Side-chain substitutions in a minibinder against a Bacillus SocA domain protein

The target was a type II toxin-antitoxin system antitoxin SocA domain-containing protein from Bacillus.

Target sequence: MLQRSVLNKLYLMRMIHASEEVNGKTRLQKLVFETEKRTRKKGSTQTFNYKFIRWHYGPYSRELTEDIEFLVSKELVIKQNGMESYKLTPTGAKHLDRSSKIISQLFDESTMQETIEELLNFPLSSLLDKVYQENEIINYKMGEVIEDLKYVEVGV

Starting sequence of the 94-residue minibinder: MREGESEEEREERLEEEDEEFARFFPRLFSPEERERARELLRRAYERGFSLRELKRIARRLIEGEITFEEVRRALGLRGPEEVFLLLVLILRQR

Co-folded model of the target and the binder:
């Protein structure tokens, strides 16, 4: 079994594209976390597969940080100076478009879009407060894995 | 299909787009993922698939003409991750 999902990188590109621009790693982390959790709460596995821990600013995934840095290093995502904002490059957008029918089969784009519409433009402190409240983050120890809901196969 | 495009011109364009896709996605692979993809390809050959058949399957999957689940079952794969890894490698093969 693969340790890291290559599909996560494709889904990151899809999310960045839908947001047009994402201001900061912390905001990206929270958008991904909320999208994954909301999708899994609906009983679907068509989402990211990141391990999140409770960290200094709430849910955090080291793998996500590594993936976004990798996408930047490969010039599929550009990190704009001065703001640490993320946007797809033209090359990234072109190949994402070629992948659109793959993504539609594997990823719950509607849940992602709803999450972006709700949360993308919150002030960061408000975003963090909402994530903490909705997911009871205060009940986790620093460094503890956040395993809120596992996908449970429904019996026949 | 683009306006004024012949069937032959359409096929050539799709081949170029497939080649760009295949060059793009290996840039996302770790060494471990690349090695896993090679193992999956070897297994597909052992199951009797030709490269031509695999390339046809890959293109149909990209175009949405067949589903990941159909390909997963046909090739004996464990999940969508393996299908995607194999698809990218297949399109890269010459």
């Amino acid at each position: 079994m693969l340790q890291r999902s290559v599909l996560n990188k494709l889904y990151l590109m899809r999310m960045i594209h839908a947001s047009e621009e994402v201001n900061g790693k912390t905001r990206l982390q929270k958008l991904v976390f909320e999208t994954e959790k909301r999708t899994r709460k609906k009983g679907s596995t068509q989402t990211f597969n990141y391990k999140f821990i409770r960290w200094h600013y709430g849910p955090y995934s080291r793998e996500l940080t590594e993936d976004i840095e990798f996408l930047v290093s490969k010039e599929l995502v550009i990190k704009q100076n001065g703001m640490e904002s993320y946007k797809l490059t033209p090359t990234g957008a072109k190949h994402l478009d070629r992948s659109s029918k793959i993504i539609s089969q594997l990823f719950d784009e509607s849940t992602m879009q709803e999450t972006i519409e709700e949360l993308l433009n919150f002030p960061l402190s408000s975003l963090l407060d909402k994530v903490y409240q909705e997911n009871e983050i205060i009940n986790y120890k620093m460094g503890e894995v956040i395993e809120d809901l596992k996908y449970v196969e429904v019996g026949v | 299909m683009r306006e004024g495009e012949s069937e032959e011109e359409r096929e050539e364009r799709l081949e170029e787009e497939d080649e760009e896709f295949a060059r793009f996605f290996p840039r996302l692979f770790s060494p471990e993922e690349r090695e896993r993809a090679r193992e999956l390809l070897r297994r597909a050959y052992e199951r009797g698939f030709s490269l031509r058949e695999l390339k046809r399957i890959a293109r149909r999957l990209i175009e949405g003409e067949i589903t990941f689940e159909e390909v997963r079952r046909a090739l004996g794969l464990r999940g969508p991750e393996e299908v995607f890894l194999l698809l990218v490698l297949i399109l890269r093969q010459r």

All structures and binding effects described here were predicted by computation, not measured.

The first trial made the substitution E81M in the binder's fifth helix, where Glu81 hydrogen-bonded to target Ser5 and the backbone of Val6. Introduced into the starting design, E81M produced a predicted loss in binding. Met81 lay against target Val6 and Leu7, which apparently did not make up for the lost hydrogen bonds. The template, meaning the best design so far, remained the starting sequence.

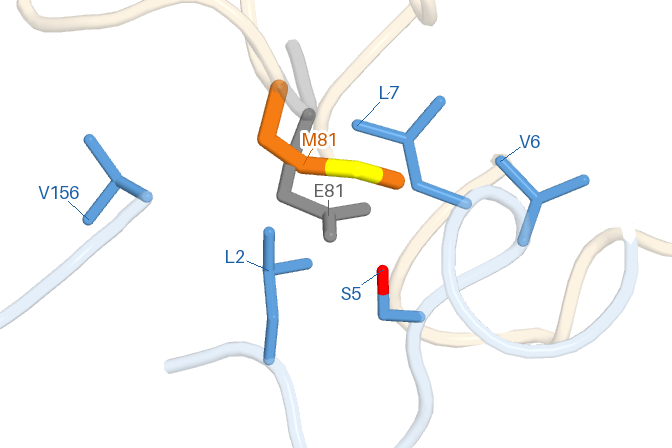
E81M near target Ser5, Val6 and Leu7, with the old side chain in gray, the new one in orange and target residues in blue. In every panel, a dashed line is a polar contact in that particular model; the text goes by what most predictions agree on, which may be fewer bonds.

In the fourth helix, F68E replaced a phenylalanine that rested on target Ile102, Gln105 and Leu106 and shared a backbone hydrogen bond with Gln105. The variant's modelled grip was far looser than before. It could not be placed reliably on the target, so its contacts were unknown, but a carboxylate probably suited this largely nonpolar patch poorly.

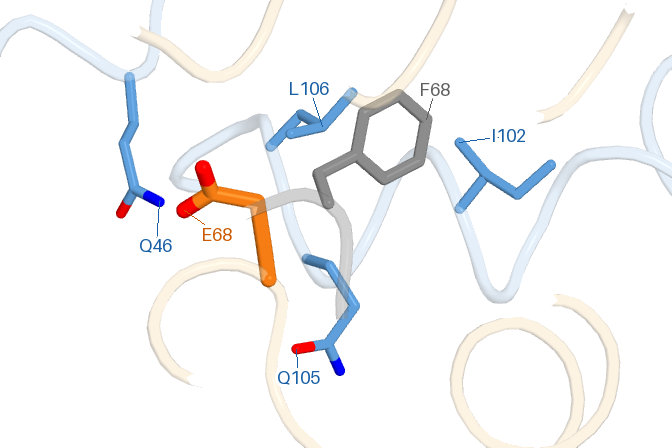
F68E with target Ile102, Gln105 and Leu106.

The next change, E81L, again removed the glutamate bonded to target Ser5 and Val6. The predicted outcome was an improvement, and the variant became the template. Leu81 settled against target Leu2 and Leu7. Contacts elsewhere shifted much as they had with methionine, so the difference may have lain in the fit of the branched side chain more than in hydrophobicity alone.

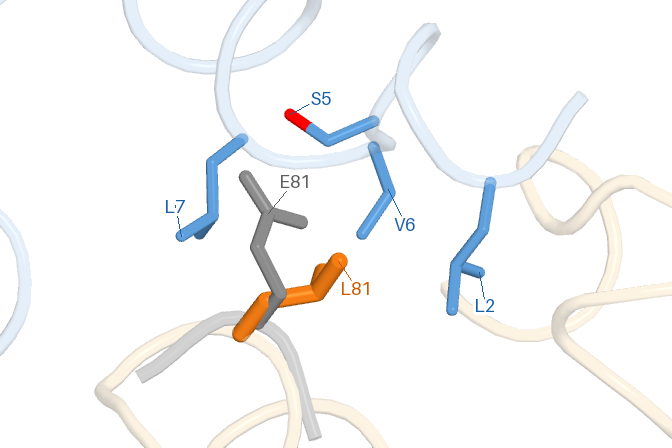
E81L with target Leu2, Ser5, Val6 and Leu7.

E63Q neutralized a third-helix glutamate that formed a salt bridge with target Arg98. This variant was predicted to engage the target about as strongly as the template did, and was not kept. Gln63 gave up the bridge but made a backbone hydrogen bond with target Lys101, while binder Phe25 reached target His95. The gains and the loss may have balanced.

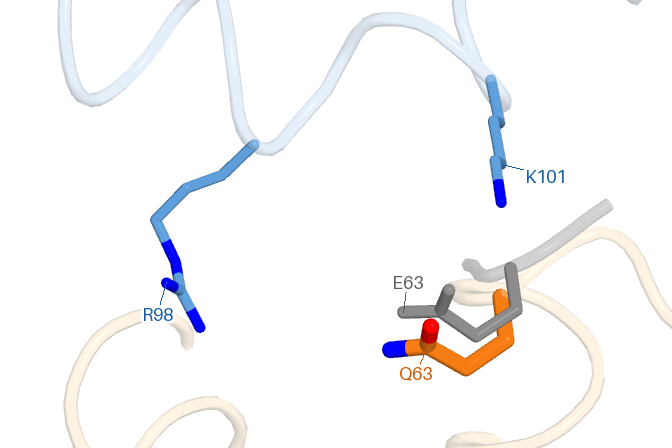
E63Q with target Arg98 and Lys101.

L75F enlarged a fourth-helix leucine that had no persistent contact with the target. The substitution produced a computed gain in binding and was carried forward with E81L. Phe75 made no lasting contact either, so the interface did not explain the gain; better packing within the binder was one possibility.

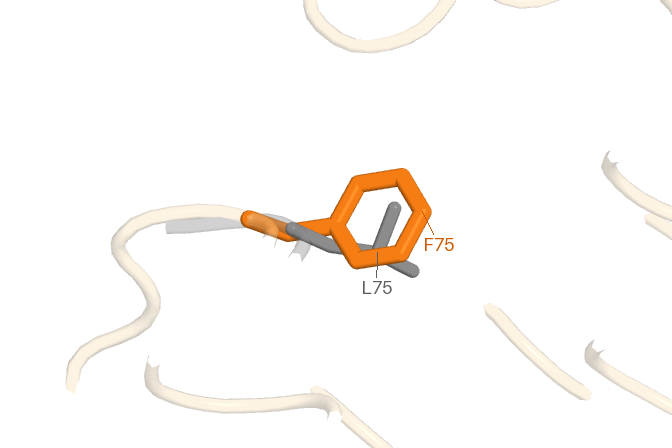
L75F, with no target residue near enough to be drawn.

P80F put an aromatic ring in place of the fifth-helix proline that touched target Leu106. The predicted hold on the target was looser than before. Phe80 kept that contact and also reached target Val156, so the cost may have come from losing proline's constraint on the backbone near the start of the helix.

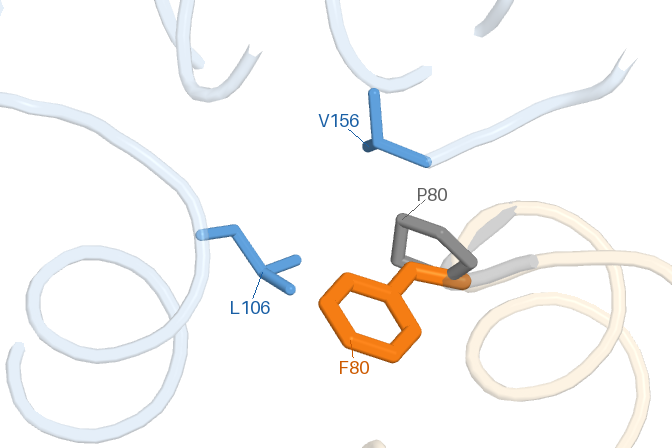
P80F with target Leu106 and Val156.

Another change was made in the same helix, E82N, at a glutamate with no stable partner on the target. The computed outcome was a steep decline. No dependable bound arrangement emerged, leaving no contacts to account for it. Glu82 may have supported the helix, which asparagine generally favors less, or contributed through its charge.

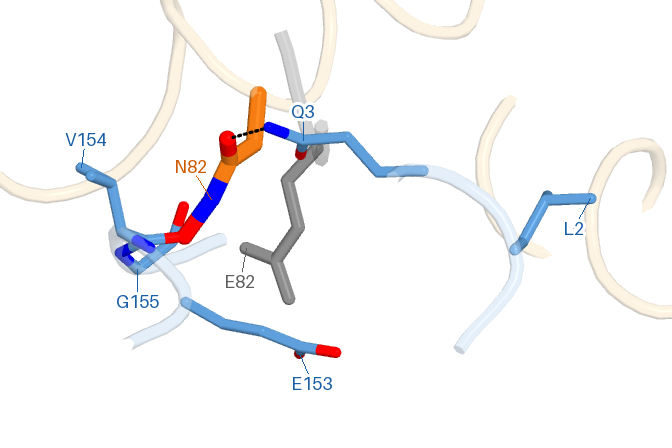
E82N with target Leu2, Gln3, Glu153, Val154 and Gly155.

L28D placed a charge in the first helix, where Leu28 leaned on target Val6. In the prediction, the variant engaged the target far less strongly than the template did. Asp28 formed a salt bridge with target Lys9, and binder Phe24 gained nonpolar contacts. However, binder Glu33 lost its hydrogen bond to target Val6, and binder Glu63 its links to target Arg98 and Lys101. Trading nonpolar packing for an ion pair seemed to have shifted the binder unfavorably.

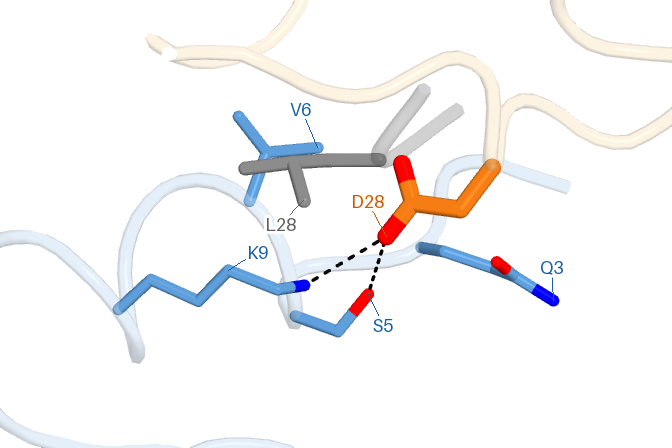
L28D near target Val6 and Lys9, with the old binder laid onto the new pose.

Also in the first helix, A22G removed the methyl group of an alanine that made no consistent target contact. Introduced into the template, it produced a large predicted gain in binding and was retained alongside L75F and E81L. Gly22 likewise had no regular partner, so direct contact offered no explanation. Glycine may have let the helix seat its neighboring side chains differently.

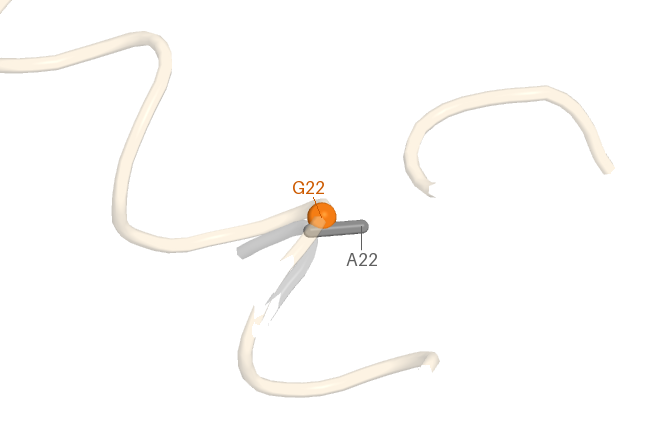
A22G, with no target residue close enough to be shown.

L28D was then tried on the new template, in which Leu28 touched target Val6 and Phe70 and had a backbone hydrogen bond with Lys9. The modelled grip was much looser than before. Asp28 again paired with target Lys9, while binder Glu33 lost its hold on target Ser5 and Val6. A similar result in both backgrounds suggested that the salt bridge could not replace leucine's packing.

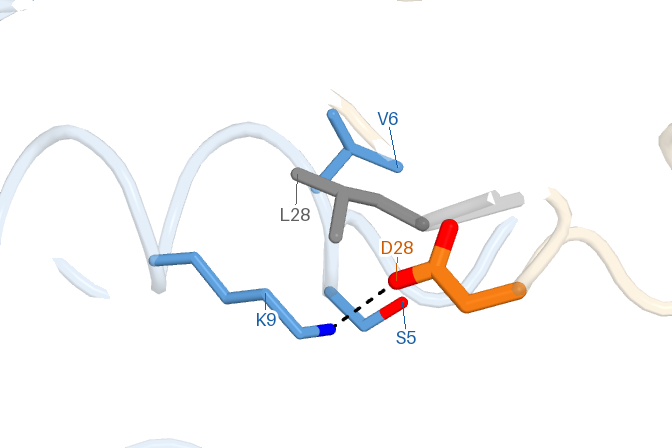
L28D near target Ser5, Val6 and Lys9, with the old binder superimposed on the new pose.

A nearby change, F25V, shortened the first-helix side chain that lay against target Leu10. The predicted outcome was a decline. Val25 only grazed target Val6, and contacts elsewhere rearranged, with binder Glu63 and Ile66 losing backbone hydrogen bonds. Valine was probably too short to fill the space beside target Leu10.

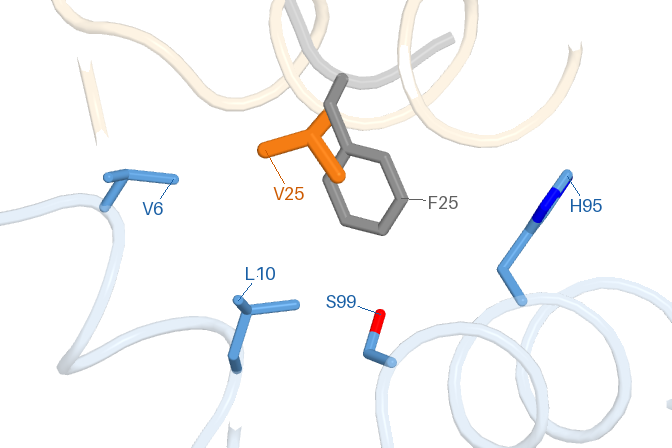
F25V with target Val6, Leu10, His95 and Ser99.

L81P altered the leucine that by now contacted target Ser5, Leu7, Val154 and Gly155. The variant was computed to engage the target much less strongly than the template did. Pro81 retained only target Leu7, and binder Leu28 lost its backbone hydrogen bond with target Lys9. Proline's short reach, and perhaps strain from following binder Pro80, were the likely causes.

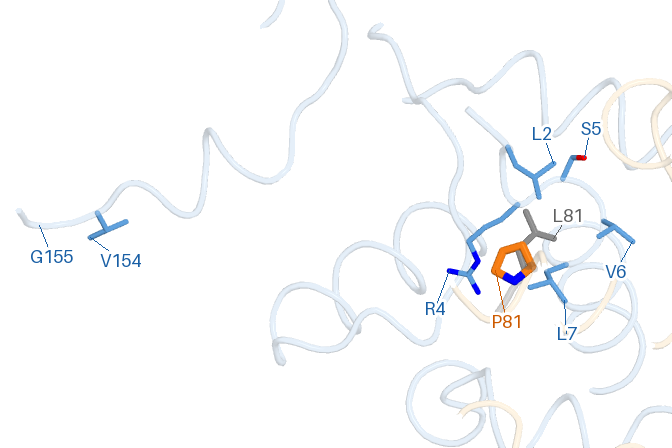
L81P with target Ser5, Leu7, Val154 and Gly155.

L81Q exchanged the same leucine, with the same contacts, for a neutral polar residue. It produced essentially no net change in predicted binding, and leucine stayed in the template. Gln81 lay against target Leu2 and Ser5 and hydrogen-bonded to the backbone of Arg4. That bond plausibly offset the lost packing, suggesting that the position did not strictly require a hydrophobic residue.

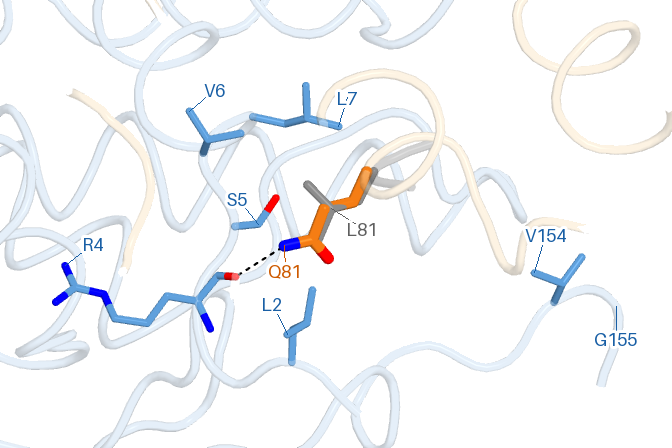
L81Q with target Leu2, Arg4, Ser5 and Leu7.

R27K changed a first-helix arginine that sat close to the similarly charged target Lys74. The expected grip was neither appreciably tighter nor looser, and the template was unchanged. Lys27 merely brushed target Phe70. Neither basic residue appeared to contribute much in this background.

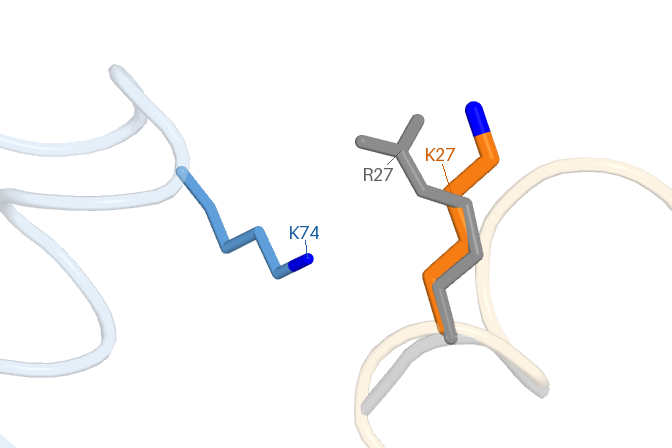
R27K with target Lys74.

The second helix received the substitution E33I, at a glutamate that touched target Leu2, Ser5 and Val6 and hydrogen-bonded to the Val6 backbone. The modelled outcome was a large decline. Ile33 contacted target Leu2, Gln3 and Val6 but could not supply the hydrogen bond, and binder Leu28 lost its contacts with target Val6 and Lys9. The carboxylate had probably helped to position the target's N-terminal segment.

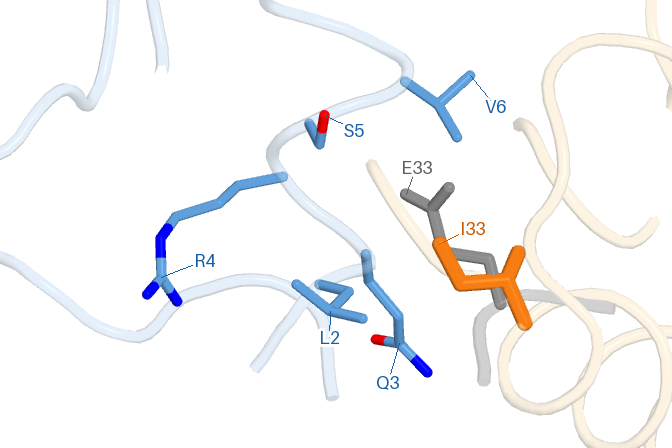
E33I with target Leu2, Gln3, Ser5 and Val6.

D18P replaced a first-helix aspartate that formed a salt bridge with target Arg98. The variant was predicted to engage the target less strongly than the template did. Pro18 had no sustained contact, and binder Glu20 lost its bridge to target Lys94, although binder Arg2 gained one to target Asp97. The missing charge and proline's disturbance of the helix could both have contributed.

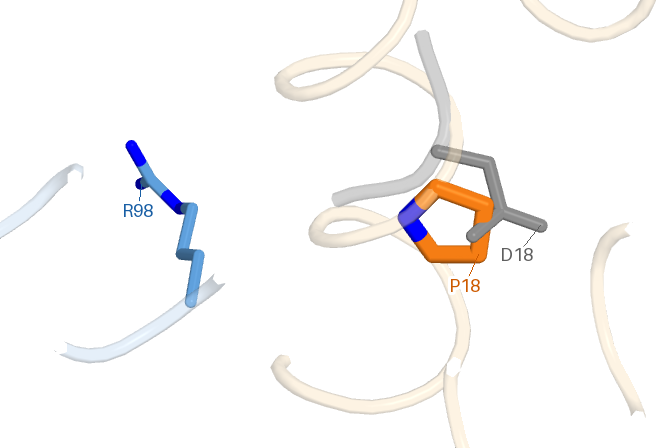
D18P with target Arg98.

F24S removed a first-helix ring that lay against target Leu76 and His95. Introduced into the template, it produced a large loss in predicted binding. Ser24 still touched target His95 but not Leu76, and binder Glu20 lost its contacts with target Lys94 and His95. A small polar side chain presumably could not cover the surface that the ring had occupied.

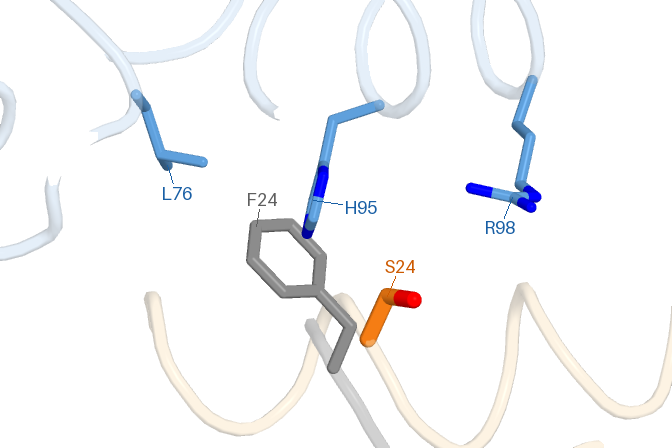
F24S with target Leu76, His95 and Arg98.

The best design overall carried A22G, L75F and E81L. It was predicted to bind far better than the starting design, and its interface was modelled with confidence.

Final sequence: MREGESEEEREERLEEEDEEFGRFFPRLFSPEERERARELLRRAYERGFSLRELKRIARRLIEGEITFEEVRRAFGLRGPLEVFLLLVLILRQR

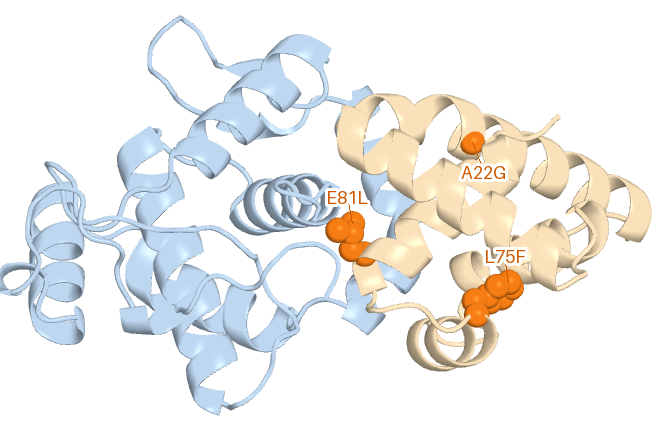
The whole final complex, with the target in pale blue, the binder in pale orange and the substituted positions A22G, L75F and E81L as orange spheres.

Taken together, the predictions favored a binder that covered the target's nonpolar surface with large hydrophobic side chains: Phe24 against target Leu76 and His95, Phe25 against target Leu10, Leu28 against target Val6 and Phe70, and Phe68 against target Ile102 and Leu106. Binder Phe21, Phe29 and Phe84 also packed in this interface but were not varied. Among polar contacts, the predictions favored binder Glu33 at the backbone of target Val6 and binder Asp18 at target Arg98, whereas binder position 63 tolerated glutamine and position 27 lysine.

At binder position 81, leucine or glutamine was preferred, preceded by Pro80. Binder Gly22, Phe75 and Glu82 were also favored over the alternatives tried, despite lacking steady target contacts. The changes to avoid, on these predictions, were shrinking the interface aromatics, putting acidic residues at positions 28 or 68, replacing Glu33 with a nonpolar residue such as isoleucine, and introducing proline at helical positions 18 or 81.